# A nanobody against the NAD/NADP transhydrogenase alpha subunit

The target was the NAD/NADP transhydrogenase alpha subunit from Sorangium cellulosum.

Target sequence: MPEMRFVIEWPSGEQQVCYSPSLVVKEHLDVGESYDLDDFVSRCRTALDIASERVFKKYGFPCSLARAEAARIASAAARFHGRSGAKVRVLRFVE

Starting nanobody, numbered sequentially along the chain: QVQLVESGGGLVQAGGSLRLSCAASGITVSIYEMAWYRQDPGKQRALVARIYTRGNTDYDDSVKGRFTISRDNAKNTVHLQMNSLKPEDTAVYYCNALDLDTVEQYWGQGTQVTVSS

Structure prediction before any mutation:
Amino acid sequence: MPEMRFVIEWPSGEQQVCYSPSLVVKEHLDVGESYDLDDFVSRCRTALDIASERVFKKYGFPCSLARAEAARIASAAARFHGRSGAKVRVLRFVE
Amino acid sequence: QVQLVESGGGLVQAGGSLRLSCAASGITVSIYEMAWYRQDPGKQRALVARIYTRGNTDYDDSVKGRFTISRDNAKNTVHLQMNSLKPEDTAVYYCNALDLDTVEQYWGQGTQVTVSS
């Protein structure tokens, strides 16, 4: 199953390289797009949950990396909670 | 080696103006996405203004109409003209360069802007 990474820019300008065990993230995020903070976290959670389920259906055990990545993204986003107009930009997909 | 050096900060009374400069070396500002960010004490940095390689610009809503980002390709510098300054504009301002092809980015060390009432 092809895995990927996606590079994001937090509202601070800080970059983060995120992991997915599936290309399904491309169905939920677009390169060059900016998303509201909560919308971004929701899209990532949804995509990584789908990716984890695909790994489970194919290999018989859950993908701990997808779950950890979703938690890592949510934790990093918490730094910007309460900031009006905070946007996250998707810079690049890396396959 | 890439360096971004900010200058032009200082103390100014509310309603006044400052012009920040970012002198770049090791990169050509016209082919990078250039931006100014600000950081308030105890907070995360926030985007203030961005100039894209095509020359179009983007601003935080709080500074629209008061701040102008510009690029001088001949001098390899980026500027932030800050007019009608308010005490809430007080922050450290950082220059940022982003290479969209590689996602490499560079930061200056920052320049303090303090607006007194």

Every structure and binding effect here is a model's prediction, not an experimental finding.

## CDR2 and CDR3 at the target's strands

We began with R50S. Of the two, the starting design and this mutant, the better predicted binder was the starting design, by far. Our Arg50, in CDR2, had formed a salt bridge with target Glu9, despite lying near the like-charged target Arg89. With serine, no reliable pose emerged. Presumably that short, neutral side chain could not replace the bridge, and the starting design remained the current lead.

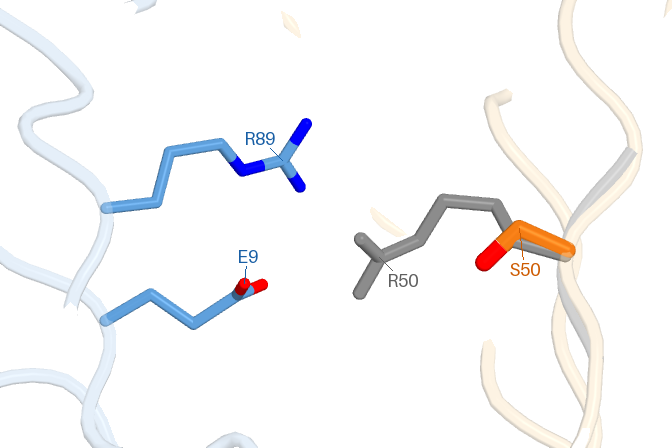
R50S laid onto the earlier pose beside target Glu9 and Arg89, with the old side chain gray, the new one orange and target residues blue. Here and below, any dashes link polar atoms that lie close in one sampled model; the text follows the consensus of the predictions, so the two can differ.

The computed verdict on T53I+V103T was greatly reduced binding. Our Thr53, in CDR2, had made no lasting contact, whereas Val103, in CDR3, had packed against target Leu91 and Arg92 and made a backbone hydrogen bond to Gln15. The mutant found no dependable pose. Threonine may have brought an unwelcome hydroxyl into that packing, but the mutations were not separated.

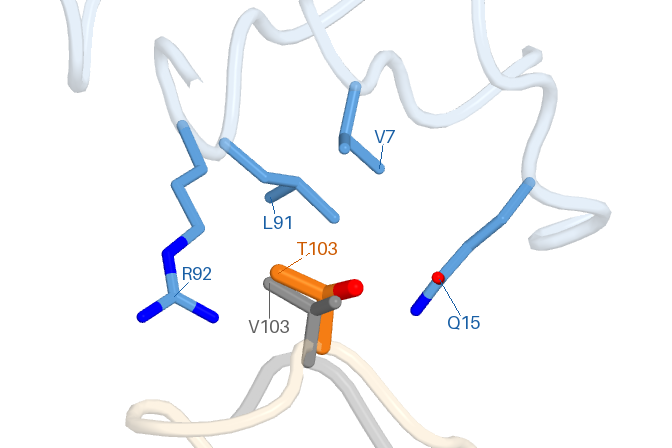
V103T laid onto the earlier pose, with target Val7, Gln15, Leu91 and Arg92.

The Y52V+T102S mutant was expected to bind far less avidly than the current lead. Our Tyr52, in CDR2, had only grazed target Arg89, and Thr102, in CDR3, had only grazed target Arg92. Yet with both made smaller, the complex could not be placed with confidence. Such faint contacts did not explain so large a loss.

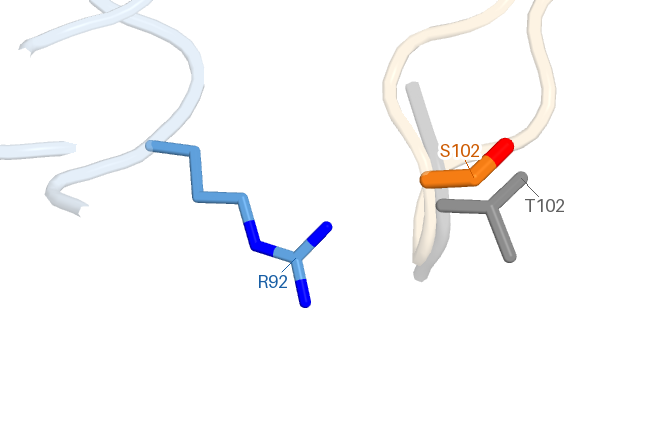
T102S laid onto the earlier pose beside target Arg92.

With D101L, the model indicated, binding would probably be improved. This CDR3 position made a backbone hydrogen bond to target Arg92 as either aspartate or leucine, so the contacts did not account for the gain. Perhaps the loop was better off without a negative charge here. This mutant became the current lead.

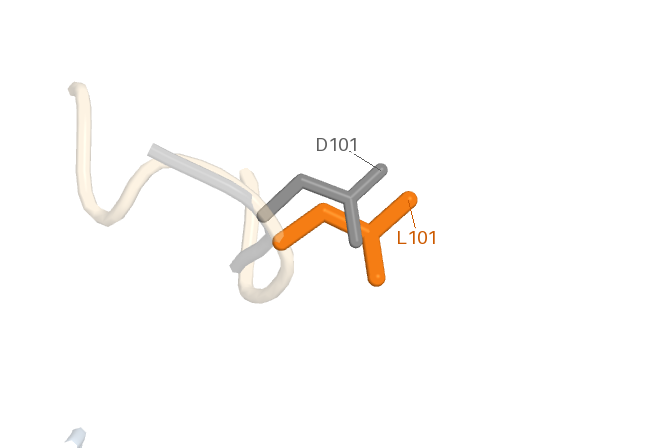
D101L in close-up, with no target residue near enough to be drawn.

Between the current lead and its V103D mutant, the prediction strongly favored the lead. Our Val103 had rested against target Leu91 and Arg92; aspartate left no trustworthy pose. You might expect an acid to welcome a nearby arginine, but burying a charge against leucine is costly, and the site seemed to need valine's nonpolar surface.

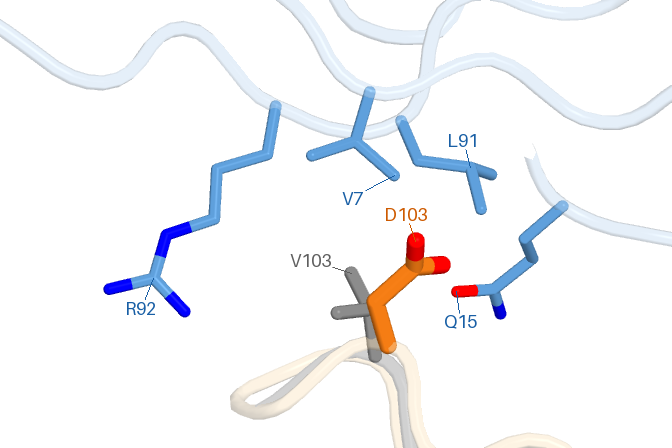
V103D laid onto the earlier pose, with target Val7, Gln15, Leu91 and Arg92.

For V103G, the predicted verdict was sharply reduced binding, again without a settled pose. Glycine could in principle still make the backbone hydrogen bond to target Gln15, but it offered no side chain to Leu91 and Arg92. That suggested valine itself mattered, through its packing or by keeping the CDR3 backbone extended.

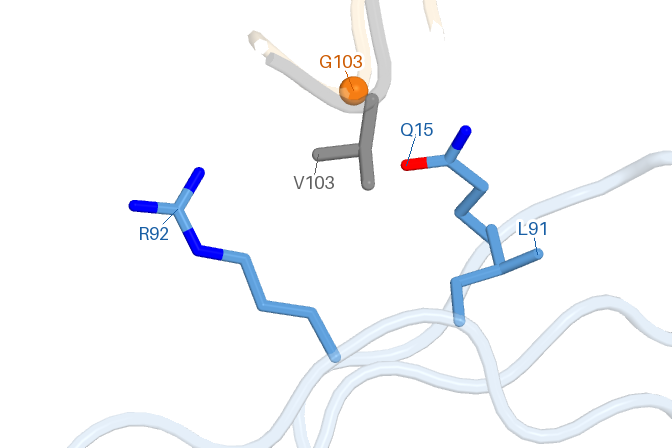
V103G laid onto the earlier pose, with target Gln15, Leu91 and Arg92.

The L98Y mutant was predicted to bind much less avidly than the current lead. Our Leu98, in CDR3, had lightly brushed target Glu9, Gln15, Arg89 and Leu91, and tyrosine gave no convincing pose. A rigid, polar ring may have fitted poorly among those neighbors.

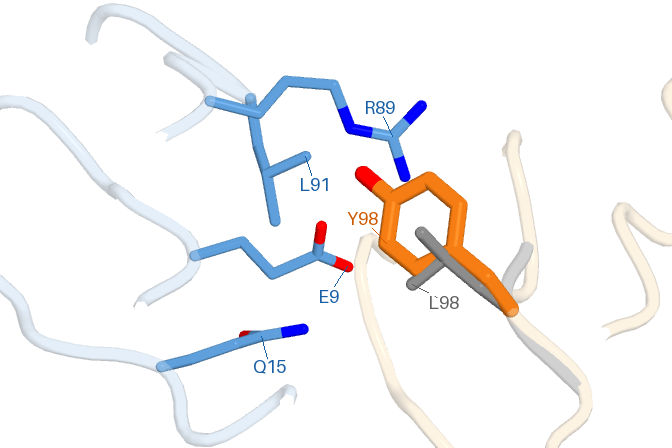
L98Y laid onto the earlier pose, with target Glu9, Gln15, Arg89 and Leu91.

## CDR1 and CDR2 around target Arg89

Had we adopted Y52L+D58Y, binding would probably have been compromised, according to the model. Both positions lay in CDR2. Leucine gave up Tyr52's glancing touch on target Arg89, while position 58 made no consistent contact as aspartate or tyrosine. The contacts said little about the decline, and neither mutation could be singled out.

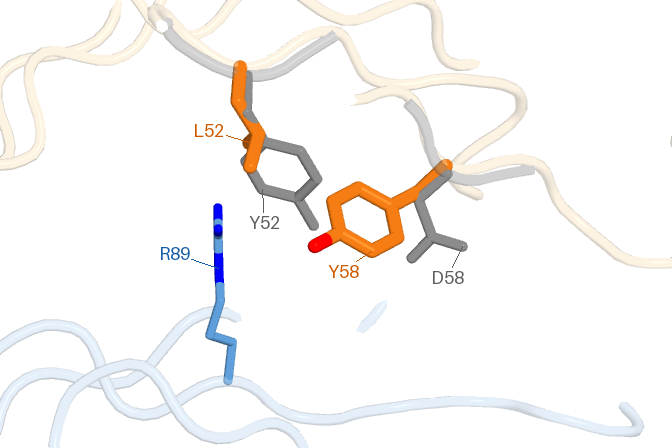
Y52L+D58Y in close-up, with target Arg89.

Set against R50Q, the current lead was much the better predicted binder. Glutamine is longer than serine and can donate hydrogen bonds, yet it too yielded no reliable pose. Length and polarity apparently could not stand in for the charge that our Arg50 had offered target Glu9.

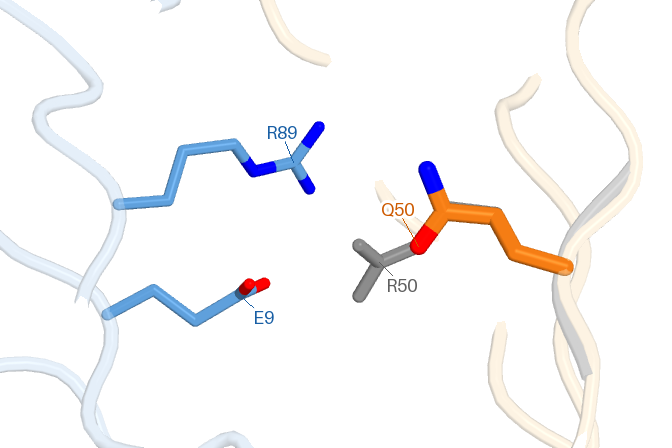
R50Q laid onto the earlier pose, with target Glu9 and Arg89.

The modelled verdict on E33L+Y52D was heavily reduced binding. Our Glu33, in CDR1, had formed a salt bridge with target Arg89, which Tyr52 also skimmed. The mutant had no well-defined pose. Losing the bridge was a plausible cause, and the new acid at 52 evidently did not rescue it, though that mutation could have done harm of its own.

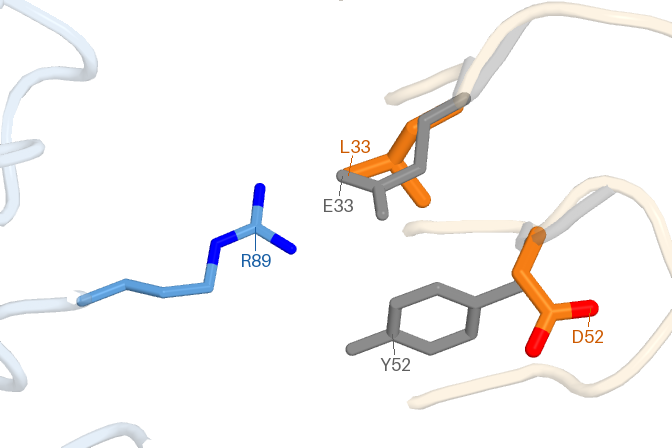
E33L+Y52D laid onto the earlier pose beside target Arg89.

## CDR3 and CDR1 near target Leu91

We had every computed indication that the T102R mutant would bind far less avidly than the current lead. Our Thr102 had only just reached target Arg92, and with arginine the pose became uncertain. A long, positive side chain there might have crowded the target strand or been repelled by its arginines.

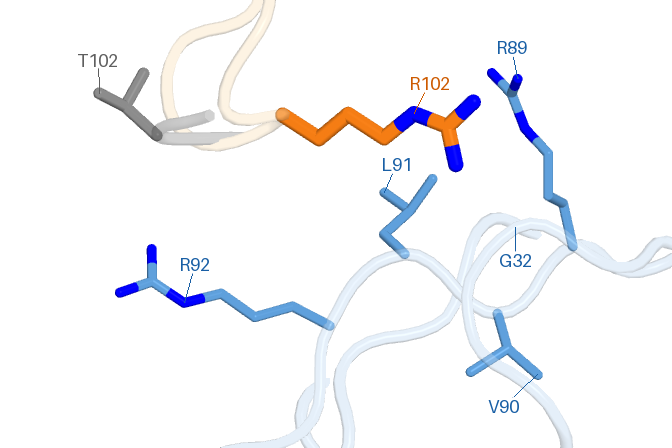
T102R laid onto the earlier pose, with target Gly32, Arg89, Val90, Leu91 and Arg92.

If L100I+L101K were made, the prediction went, binding would probably be improved. In CDR3, our Leu100 had grazed target Arg89 and Leu91, while isoleucine grazed only Leu91. Lys101 kept the backbone hydrogen bond to target Arg92. No new contact at either position explained the gain, and neither mutation could take the credit alone. Both went forward into the current lead.

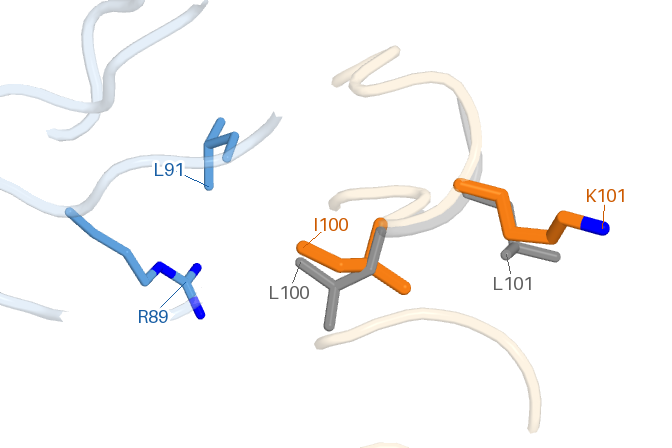
L100I+L101K in close-up, with target Arg89 and Leu91.

Of the current lead and the E33W+V103Y mutant, the lead was by far the better binder in the model. These mutations removed the acid that bridged to target Arg89 and put a large ring where our Val103 had nestled against target Leu91 and Arg92. No credible pose remained, and either change might have been enough.

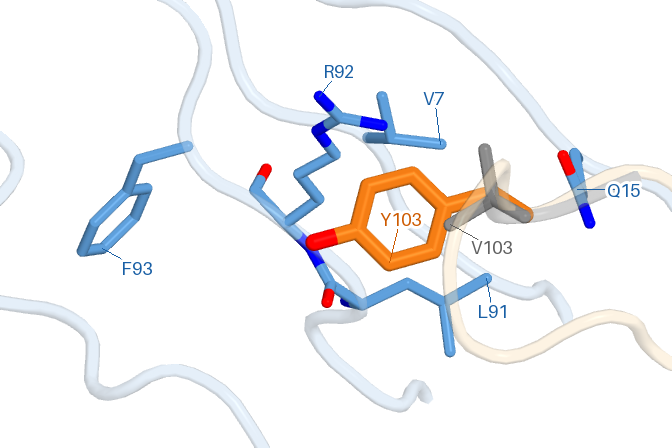
V103Y laid onto the earlier pose, with target Val7, Gln15, Leu91, Arg92 and Phe93.

The verdict on E33W+I100Y was a steep fall in predicted binding. Our Glu33 had paired with target Arg89, and Ile100 had lightly touched target Leu91; with both aromatic, the nanobody could not be docked reliably. Tryptophan can stack on arginine, but that apparently did not save this combination. The tyrosine's share of the loss was unknown.

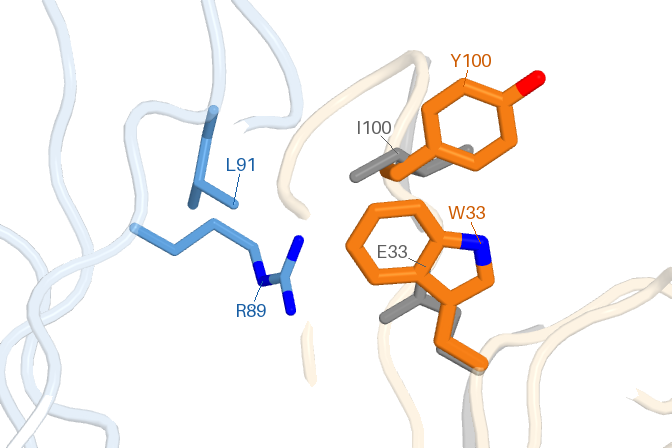
E33W+I100Y in close-up, with target Arg89 and Leu91.

The L98H mutant was expected to bind less avidly than the current lead. Now, where our Leu98 had made only faint contacts, histidine hydrogen-bonded to target Gln15 and Arg89 and packed against Leu91. So a richer set of contacts came with a poorer prediction. Perhaps those bonds did not repay the cost of stripping water from a polar ring, a penalty tyrosine might also have faced.

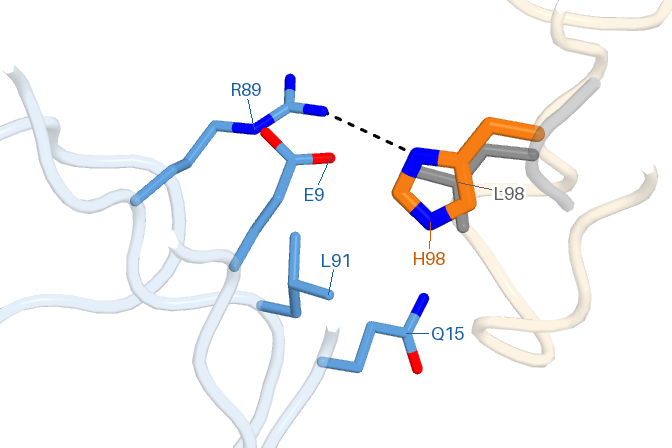
L98H in close-up, with target Glu9, Gln15, Arg89 and Leu91.

## The charged pairs and the CDR3 backbone

With E33Y alone, binding would probably be severely compromised, the model suggested. Our Glu33's salt bridge to target Arg89 disappeared, and the nanobody adopted a different pose, with Tyr33 against target Phe56 and Pro62. This single mutation supported the inference that the acid helped hold the original arrangement.

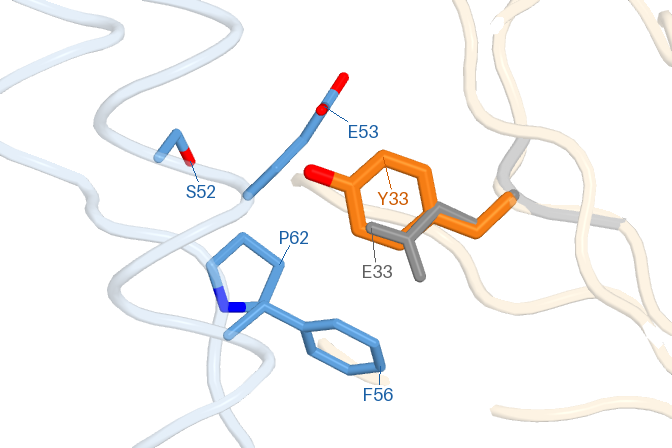
E33Y with the old binder laid onto the new pose, showing target Ser52, Glu53, Phe56 and Pro62.

Comparing R50F with the current lead, the prediction favored the lead by a wide margin. The pose changed here too: our Arg50 had bridged to target Glu9, whereas Phe50 lay against target Arg92. Aromatic packing elsewhere seemed a poor exchange for the charge pair.

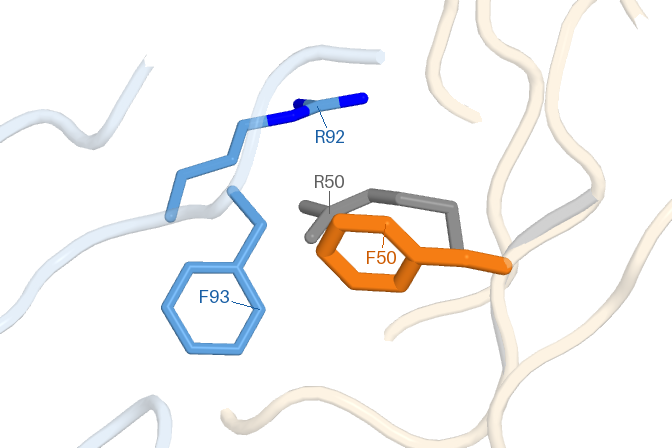
R50F with the old binder laid onto the new pose, showing target Arg92 and Phe93.

The computed verdict on R50I+V103E was drastically reduced binding, with no secure pose. Isoleucine could not pair with target Glu9 as our Arg50 had, and glutamate put a charge where Val103 had met target Leu91 and Arg92. Both echoed earlier single-mutation losses, though their contributions here could not be separated.

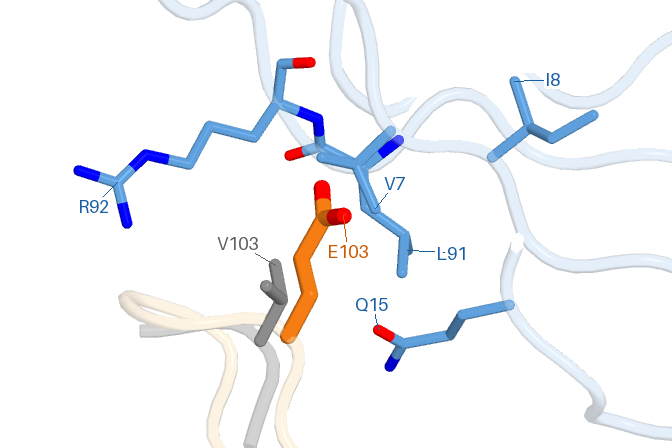
V103E laid onto the earlier pose, with target Val7, Ile8, Gln15, Leu91 and Arg92.

The K101Y+V103F mutant was predicted to bind far less avidly than the current lead. Our Lys101 and Val103 had made backbone hydrogen bonds to target Arg92 and Gln15, respectively, and the mutant gave no dependable pose. Phenylalanine is nonpolar but may have been too bulky for valine's place against target Leu91, although the tyrosine could also have been responsible.

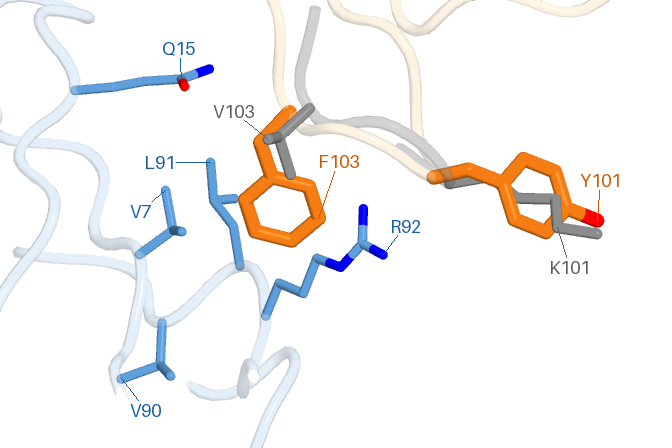
K101Y+V103F laid onto the earlier pose, with target Val7, Gln15, Val90, Leu91 and Arg92.

## The whole interface

The best design overall carried L100I+D101K relative to the start. It was predicted to bind far better than the starting nanobody, with moderate confidence in the modelled interface.

Final sequence: QVQLVESGGGLVQAGGSLRLSCAASGITVSIYEMAWYRQDPGKQRALVARIYTRGNTDYDDSVKGRFTISRDNAKNTVHLQMNSLKPEDTAVYYCNALDIKTVEQYWGQGTQVTVSS

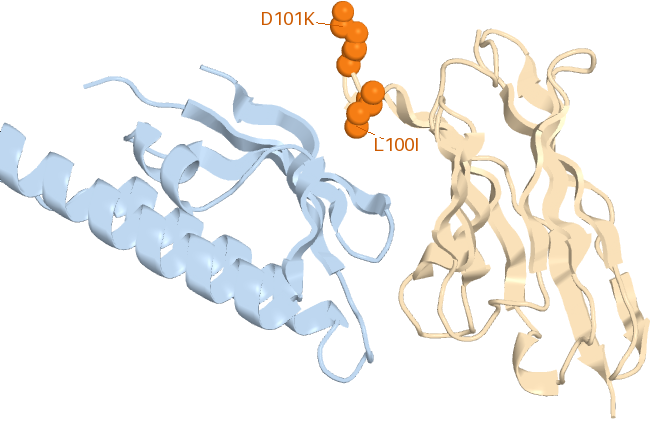
The final complex, with the target pale blue, the binder pale orange and the side chains that differ from the start as orange spheres.

So what did this target want? The predictions favored complementary charges: an acid at binder position 33 facing target Arg89, and arginine at 50 facing target Glu9. They also favored compact, nonpolar valine at 103, packed against target Leu91 and Arg92 with its backbone bonded to Gln15. Every mutant that altered one of these positions had much weaker predicted binding.

The gains came in CDR3. Position 101 bonded to target Arg92 through its backbone; leucine there was preferred to aspartate, and lysine did best in company with Ile100. The predictions also favored keeping Leu98, Thr102 and Tyr52, light as their contacts were, although Tyr52 was only ever changed alongside another residue.

The rest of the modelled interface was never mutated, so its preferences remained untested. Framework Tyr37 packed against target Ser12 and Gly13, and Trp107 against Gly13. Our Gln44 lay on the target's helical Arg79 and Phe80, and both it and Arg45 made backbone hydrogen bonds to target Arg83. Arg45 also packed on target Ser12 and bonded to its backbone, while CDR3 Gln105 bonded to the backbone of target Gly13 and rested on Gln15.

The predictions argued against trading either salt bridge for a neutral side chain, putting an acid or glycine at 103, placing arginine at 102, or introducing polar rings at 98, even one that made new hydrogen bonds.